An arginine on a strand of large ribosomal subunit protein bL21 offers a binder several kinds of contact at once: a positive charge, a long side chain to lean against, and a backbone open to hydrogen bonds. The site around it combines strand residues, many of them nonpolar, with a short stretch of loop.

The target sequence is: MFAVIRTGGKQYRVSPDTVLKVEKLDAEAGATVTFTDVLAVGGESGTTIGAPLVAGATVTATVIAQDRLDTVIIFKKRRRQNSRRKNGHRQPVTVLRIAAINAA

The starting design, a 78-residue minibinder, is: GPPPPPPGDELDPEEEKLADEIAEEIKEEAREQGLSEKEVQAKALERVEERLGPPESQEMEELIIMIVARIVFIIWAD

Here is the predicted structure of the unmutated complex.
Amino acid sequence: MFAVIRTGGKQYRVSPDTVLKVEKLDAEAGATVTFTDVLAVGGESGTTIGAPLVAGATVTATVIAQDRLDTVIIFKKRRRQNSRRKNGHRQPVTVLRIAAINAA
Amino acid sequence: GPPPPPPGDELDPEEEKLADEIAEEIKEEAREQGLSEKEVQAKALERVEERLGPPESQEMEELIIMIVARIVFIIWAD
């Protein structure tokens, strides 16, 4: 069984026990997050695709950690001089473990 | 080459571009013809299968579903 959820402007295919990194959510480690923006649910019983969302479907997940990923170097926009800030702006992410997929 | 990554939790940029292109085509058709939600879904599936071929594996089936779901979301999320 799997679901397609949308969060942070991206969509993710998830299954129970999947570990997923998403755009940062304001939740503490150990907290439960419920996603209602479920675009599709699939399994042995068939596939349901939303229009745009699958009504009544939810995906629950547990927050494992708040983390950061390495990301692209940010260029200073108004200067042509070779003046770089190598802070390495890392993308903030929330690490989740998918607990359950609740089909409507 | 390296094995394809396990089917991504996400679409890659080419898959996103494909979905966006098909969504724009179907959005215009839906406006002109008054397509229903089910008709849009069916057209999206048809177009994705035309581009990628029919699914030959579970992984391909799930990929097609992800692309179709993105298309349908783009069309109806306005």

All structures and effects described here come from computational prediction, and none is measured.

The binder meets the target mainly through its third helix, helped by its second helix and an early loop. Each mutant is built on the best design so far and compared with it. Substitutions always refer to the binder.

When E37D and F73Y are introduced, the predicted complex is about as tight as before. The shorter acid on the second helix still touches target A51, and the tyrosine on the third helix keeps phenylalanine's place against target R6, L39, P52 and L53. Neither is kept.

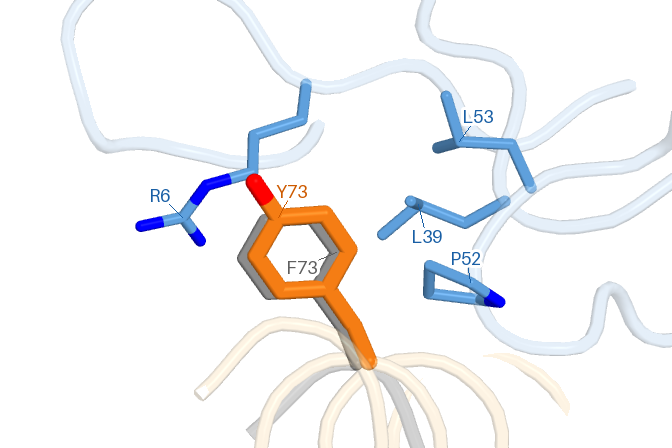
F73Y is shown with the old side chain in gray, the new one in orange, and target R6, L39, P52 and L53 in blue. Only one of the repeated predictions is pictured each time, with dashes for its possible hydrogen bonds; the text counts only contacts that most of the models share.

Should the binder carry E37A and E62L, its affinity is expected to hold steady. Alanine hardly reaches target A51. Leucine gives up the salt bridge to target R13 but still lies against F2 and R13, so nonpolar contact may make up for the lost charge. The starting design stays.

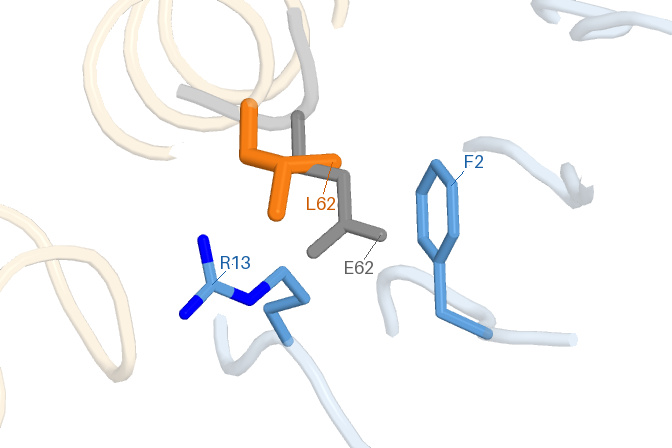
E62L is shown beside target F2 and R13.

In our computational screen, E37P with V68I is predicted to leave binding essentially unchanged. Proline still meets target A51, and isoleucine, like valine, rests on target I49. Neither finds a new partner, and neither is carried forward.

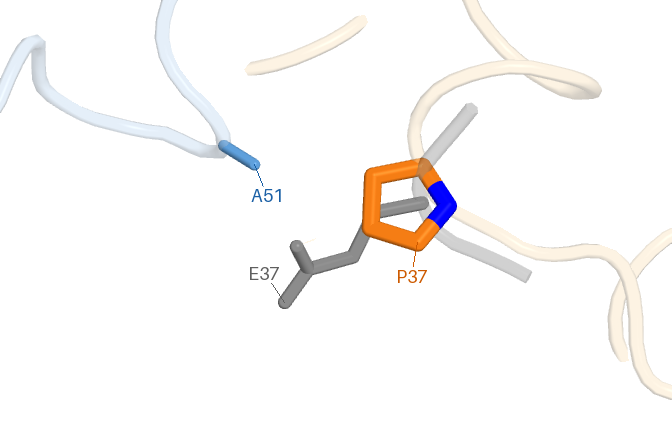
E37P is shown beside target A51.

With E37A and F73Y together, the modelled complex is about the same. The tyrosine hydroxyl now hydrogen-bonds to target R6, but the ring loses L53, and alanine only grazes target A51. These changes may offset each other, and the pair is set aside.

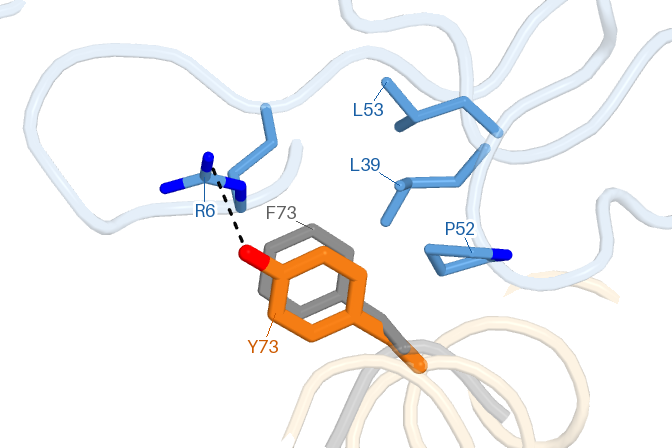
F73Y is shown among target R6, L39, P52 and L53.

If the binder carries D9W and Q41G, its predicted affinity falls. In the loop, tryptophan keeps the backbone hydrogen bond with target R13 but leans on that arginine instead of L20. In the second helix, glycine loses the contact with target I49 and may loosen the helix. Either substitution could be responsible.

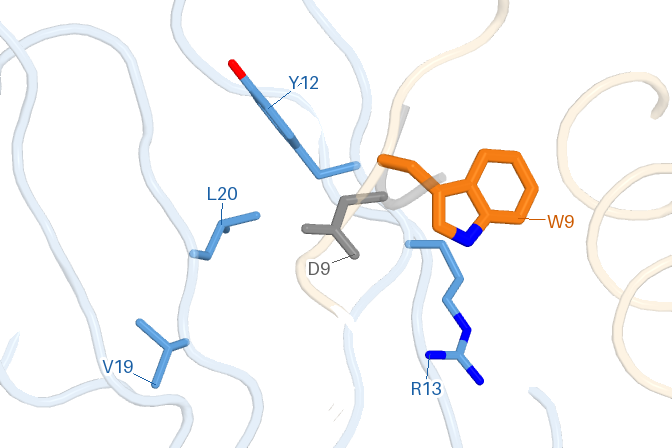
D9W is shown with target Y12, R13, V19 and L20.

The screen predicts that E10W with A69V weakens binding. Valine reaches target V4 and I49 as well as L39, but tryptophan abandons glutamate's salt bridge to target K10 and its contact with Y12. Binder D9 also loses its backbone bond to target R13, suggesting that the loop has been dislodged.

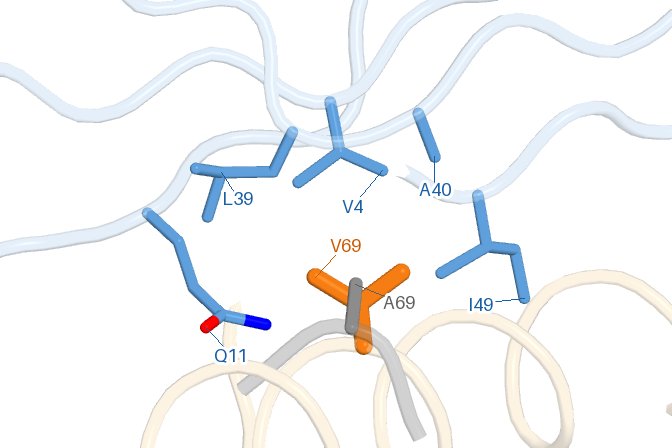
A69V is shown with target V4, Q11, L39, A40 and I49.

When M66F and V72S are introduced, the predicted complex is far tighter. Methionine touched target R13 and made a backbone hydrogen bond to Q11, whereas the phenylalanine ring spreads across V4, Q11, Y12 and R13. Further along the third helix, serine trades valine's contact with target I49 for a hydrogen bond to the backbone of G50. A broad ring plausibly suits the strands and a small hydroxyl the loop, though their contributions cannot be separated. This mutant becomes the best design so far.

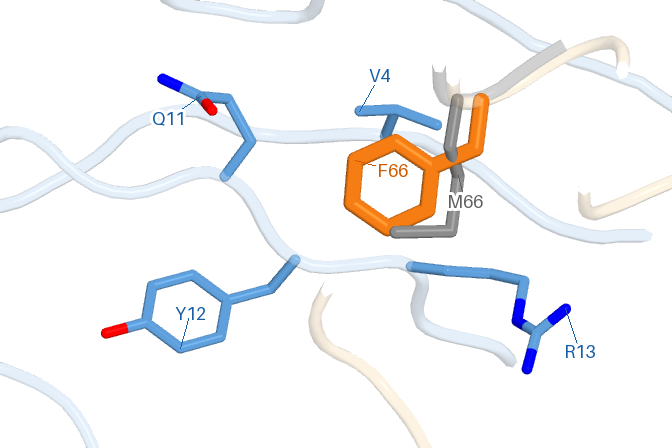
M66F is shown against target V4, Q11, Y12 and R13.

Should this design take on L63E and F66R, its affinity is expected to fall sharply. Glutamate forms a salt bridge with target R13 from a previously idle position, but arginine loses the ring's contacts with target Q11 and Y12 and puts a positive charge beside R13. The binder loop's backbone bonds to R13 also disappear. Repulsion and lost contact probably outweigh the new bridge.

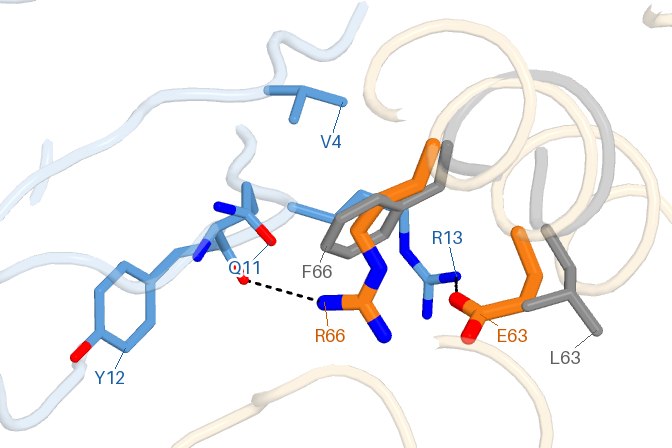
F66R and L63E are shown with target V4, Q11, Y12 and R13.

In the screen, D9N with F73Y is predicted to strengthen binding. Asparagine retains aspartate's contacts with target R13 and L20 and adds a hydrogen bond to the R13 backbone. Tyrosine bonds to target R6 while keeping all the ring's neighbours. Earlier mutants containing F73Y were neutral, which hints at a role for asparagine, but the surrounding design has changed too. Both substitutions join the best design so far.

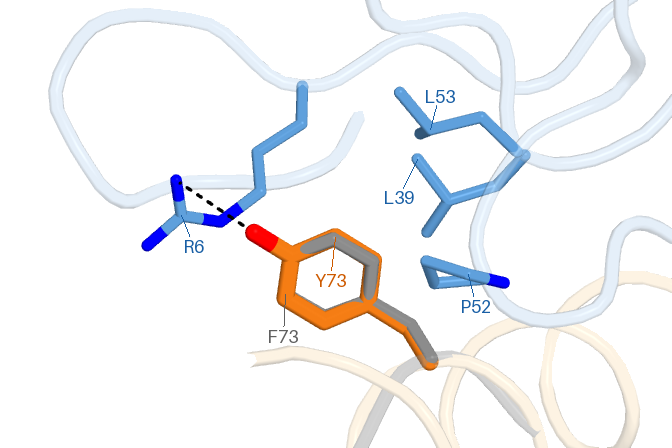
F73Y is shown with target R6, L39, P52 and L53.

Once E62A and S72T are introduced, the modelled complex is weaker. Alanine still touches target F2 and R13 but cannot form the salt bridge. Threonine keeps the bond to target G50 and adds contact with I49. The lost bridge is the more visible cost, although the extra methyl group may also fit poorly.

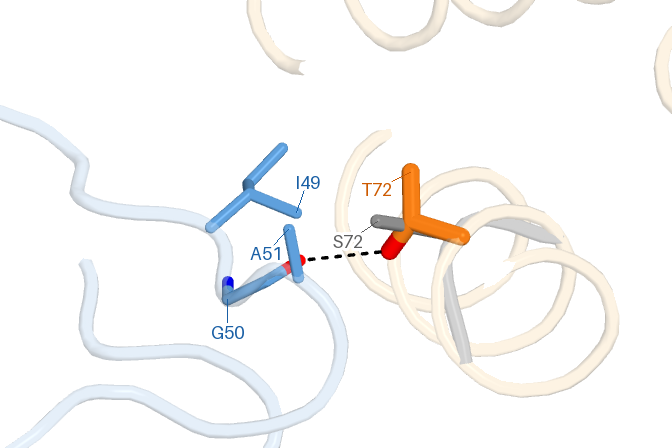
S72T is shown beside target I49, G50 and A51.

If the binder carries L63W and W76F, its computed affinity drops. The new tryptophan reaches target R13, and the smaller ring at position 76 still covers target A51 and P52. The contacts offer no clear reason for the decline.

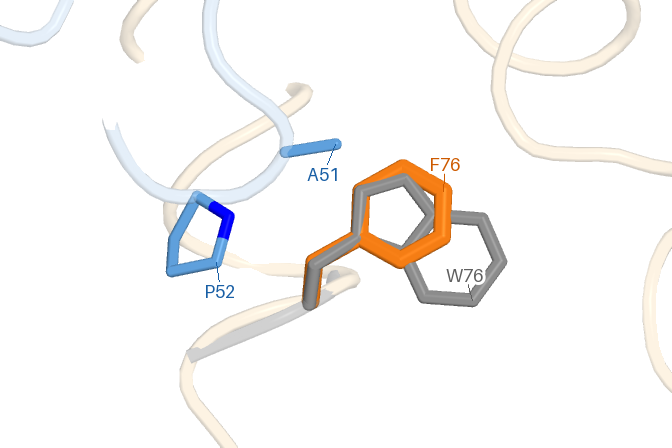
W76F is shown beside target A51 and P52.

Our screen predicts that E10D with E62A greatly weakens binding. Aspartate shifts from target Y12 to K10 and Q11, and the neighbouring binder residues G8 and N9 lose their backbone bonds to target R13. Alanine loses both target F2 and the salt bridge. Loosening the hold on R13 from loop and helix together may explain the size of the loss.

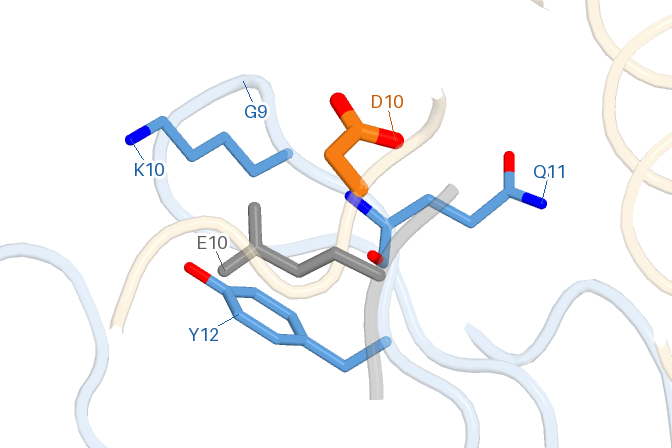
E10D is shown with target G9, K10, Q11 and Y12.

When R70F and A77K are introduced, the predicted complex is much the same. Phenylalanine replaces a hydrogen bond to target Q11 with simple packing, perhaps an even trade, while lysine, like alanine, only brushes target P52. Neither is kept.

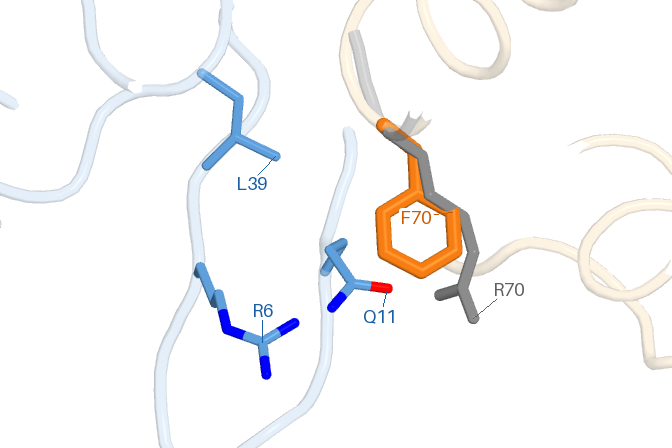
R70F is shown with target R6, Q11 and L39.

Should the binder carry Q41E and A77D, its affinity is expected to stay level. Glutamate rests on target I49 as the similarly shaped glutamine did, and aspartate remains at the fringe near target P52. Neither charge finds a partner, and the best design so far stands.

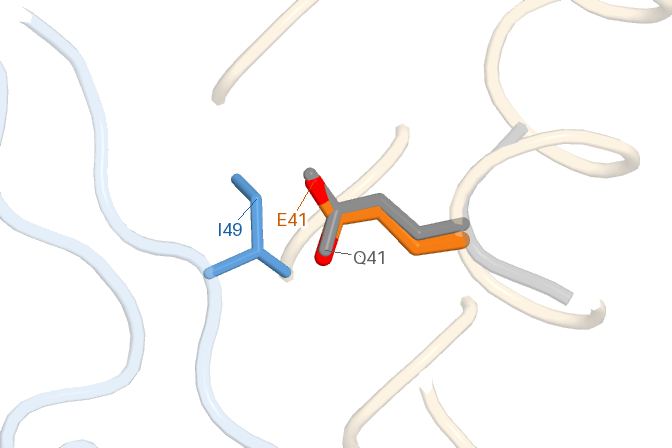
Q41E is shown beside target I49.

In the screen, E62D with S72G is predicted to weaken binding severely. Aspartate keeps the negative charge but loses target F2 and the salt bridge to R13, apparently for lack of reach. Glycine has no hydroxyl to offer target G50 and may also destabilize the helix.

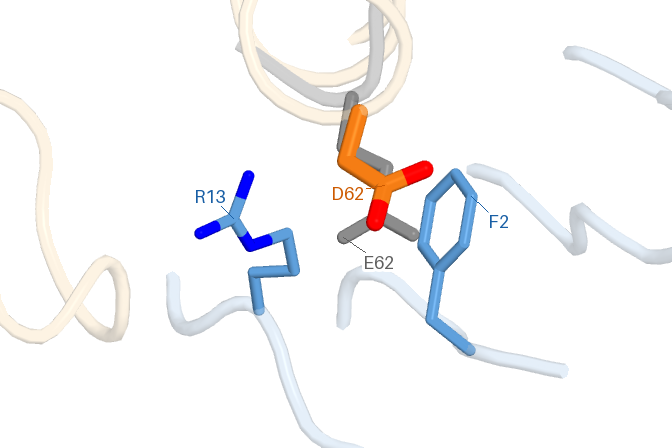
E62D is shown beside target F2 and R13.

With E62D and S72D, the modelled complex is also far weaker. Position 62 suffers the same losses, while aspartate 72 touches target I49 but makes no bond to G50. Unlike serine or threonine, a charged aspartate side chain cannot donate a hydrogen bond, which may be what this loop needs.

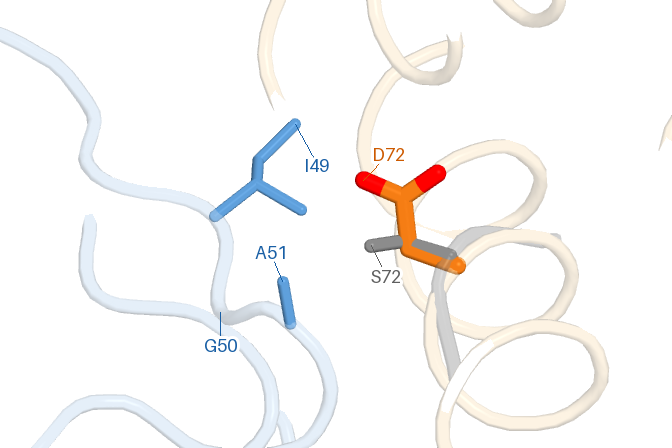
S72D is shown beside target I49, G50 and A51.

If the binder carries E15Q and W76F, its predicted affinity holds steady, and neither is adopted. Position 15, on the first helix, makes no lasting target contact in either form, and phenylalanine again covers target A51 and P52. This suggests that L63W was the costly member of the earlier pair.

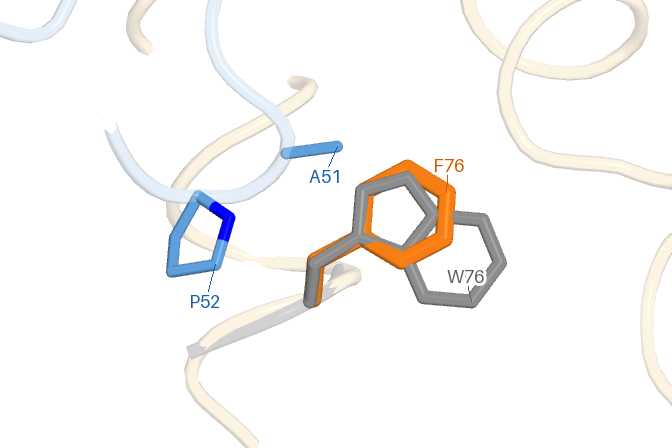
W76F is shown with target A51 and P52.

The best design overall carries D9N, M66F, V72S and F73Y. It is predicted to bind far better than the start, and its interface is modelled with confidence.

Its sequence is: GPPPPPPGNELDPEEEKLADEIAEEIKEEAREQGLSEKEVQAKALERVEERLGPPESQEMEELIIFIVARISYIIWAD

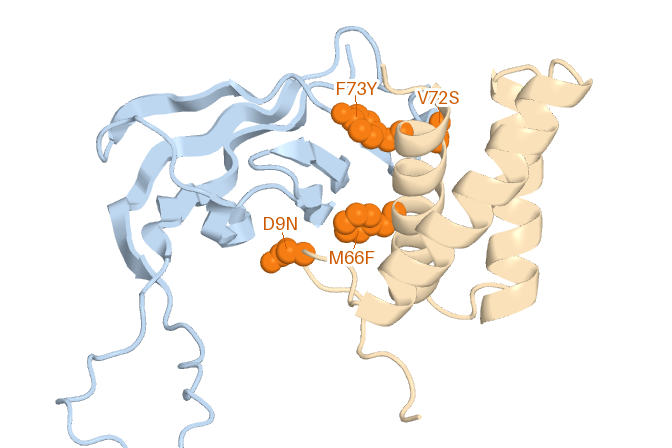
The whole final complex is shown with the target in pale blue, the binder in pale orange, and the side chains that differ from the start as orange spheres.

The predictions favor a binder that surrounds target R13, with backbone hydrogen bonds from G8 and N9, a salt bridge from E62, and an aromatic ring at position 66 that also covers target V4, Q11 and Y12. Position 62 seems to need length: leucine is tolerated in the starting design, whereas every mutant with alanine or aspartate there fares worse. Glutamate at position 10 appears to help keep the binder loop seated.

Across the rest of the site, the favored design offers a small hydroxyl at position 72 to the target G50 backbone, a tyrosine at 73 to target R6 and its nonpolar neighbours, and an aromatic ring at 76 to target A51 and P52. Binder I65, V68 and A69 supply nonpolar contact with target F2, I49 and L39, while positions 37, 70 and 77 tolerate the changes tried.

Because the substitutions come in pairs, lessons about single positions remain inferences. With that caution, the predictions argue against a positive charge at 66, a bulky ring at 63, glycine at helical contact positions, and any change that pulls the binder loop away from the backbone of target R13.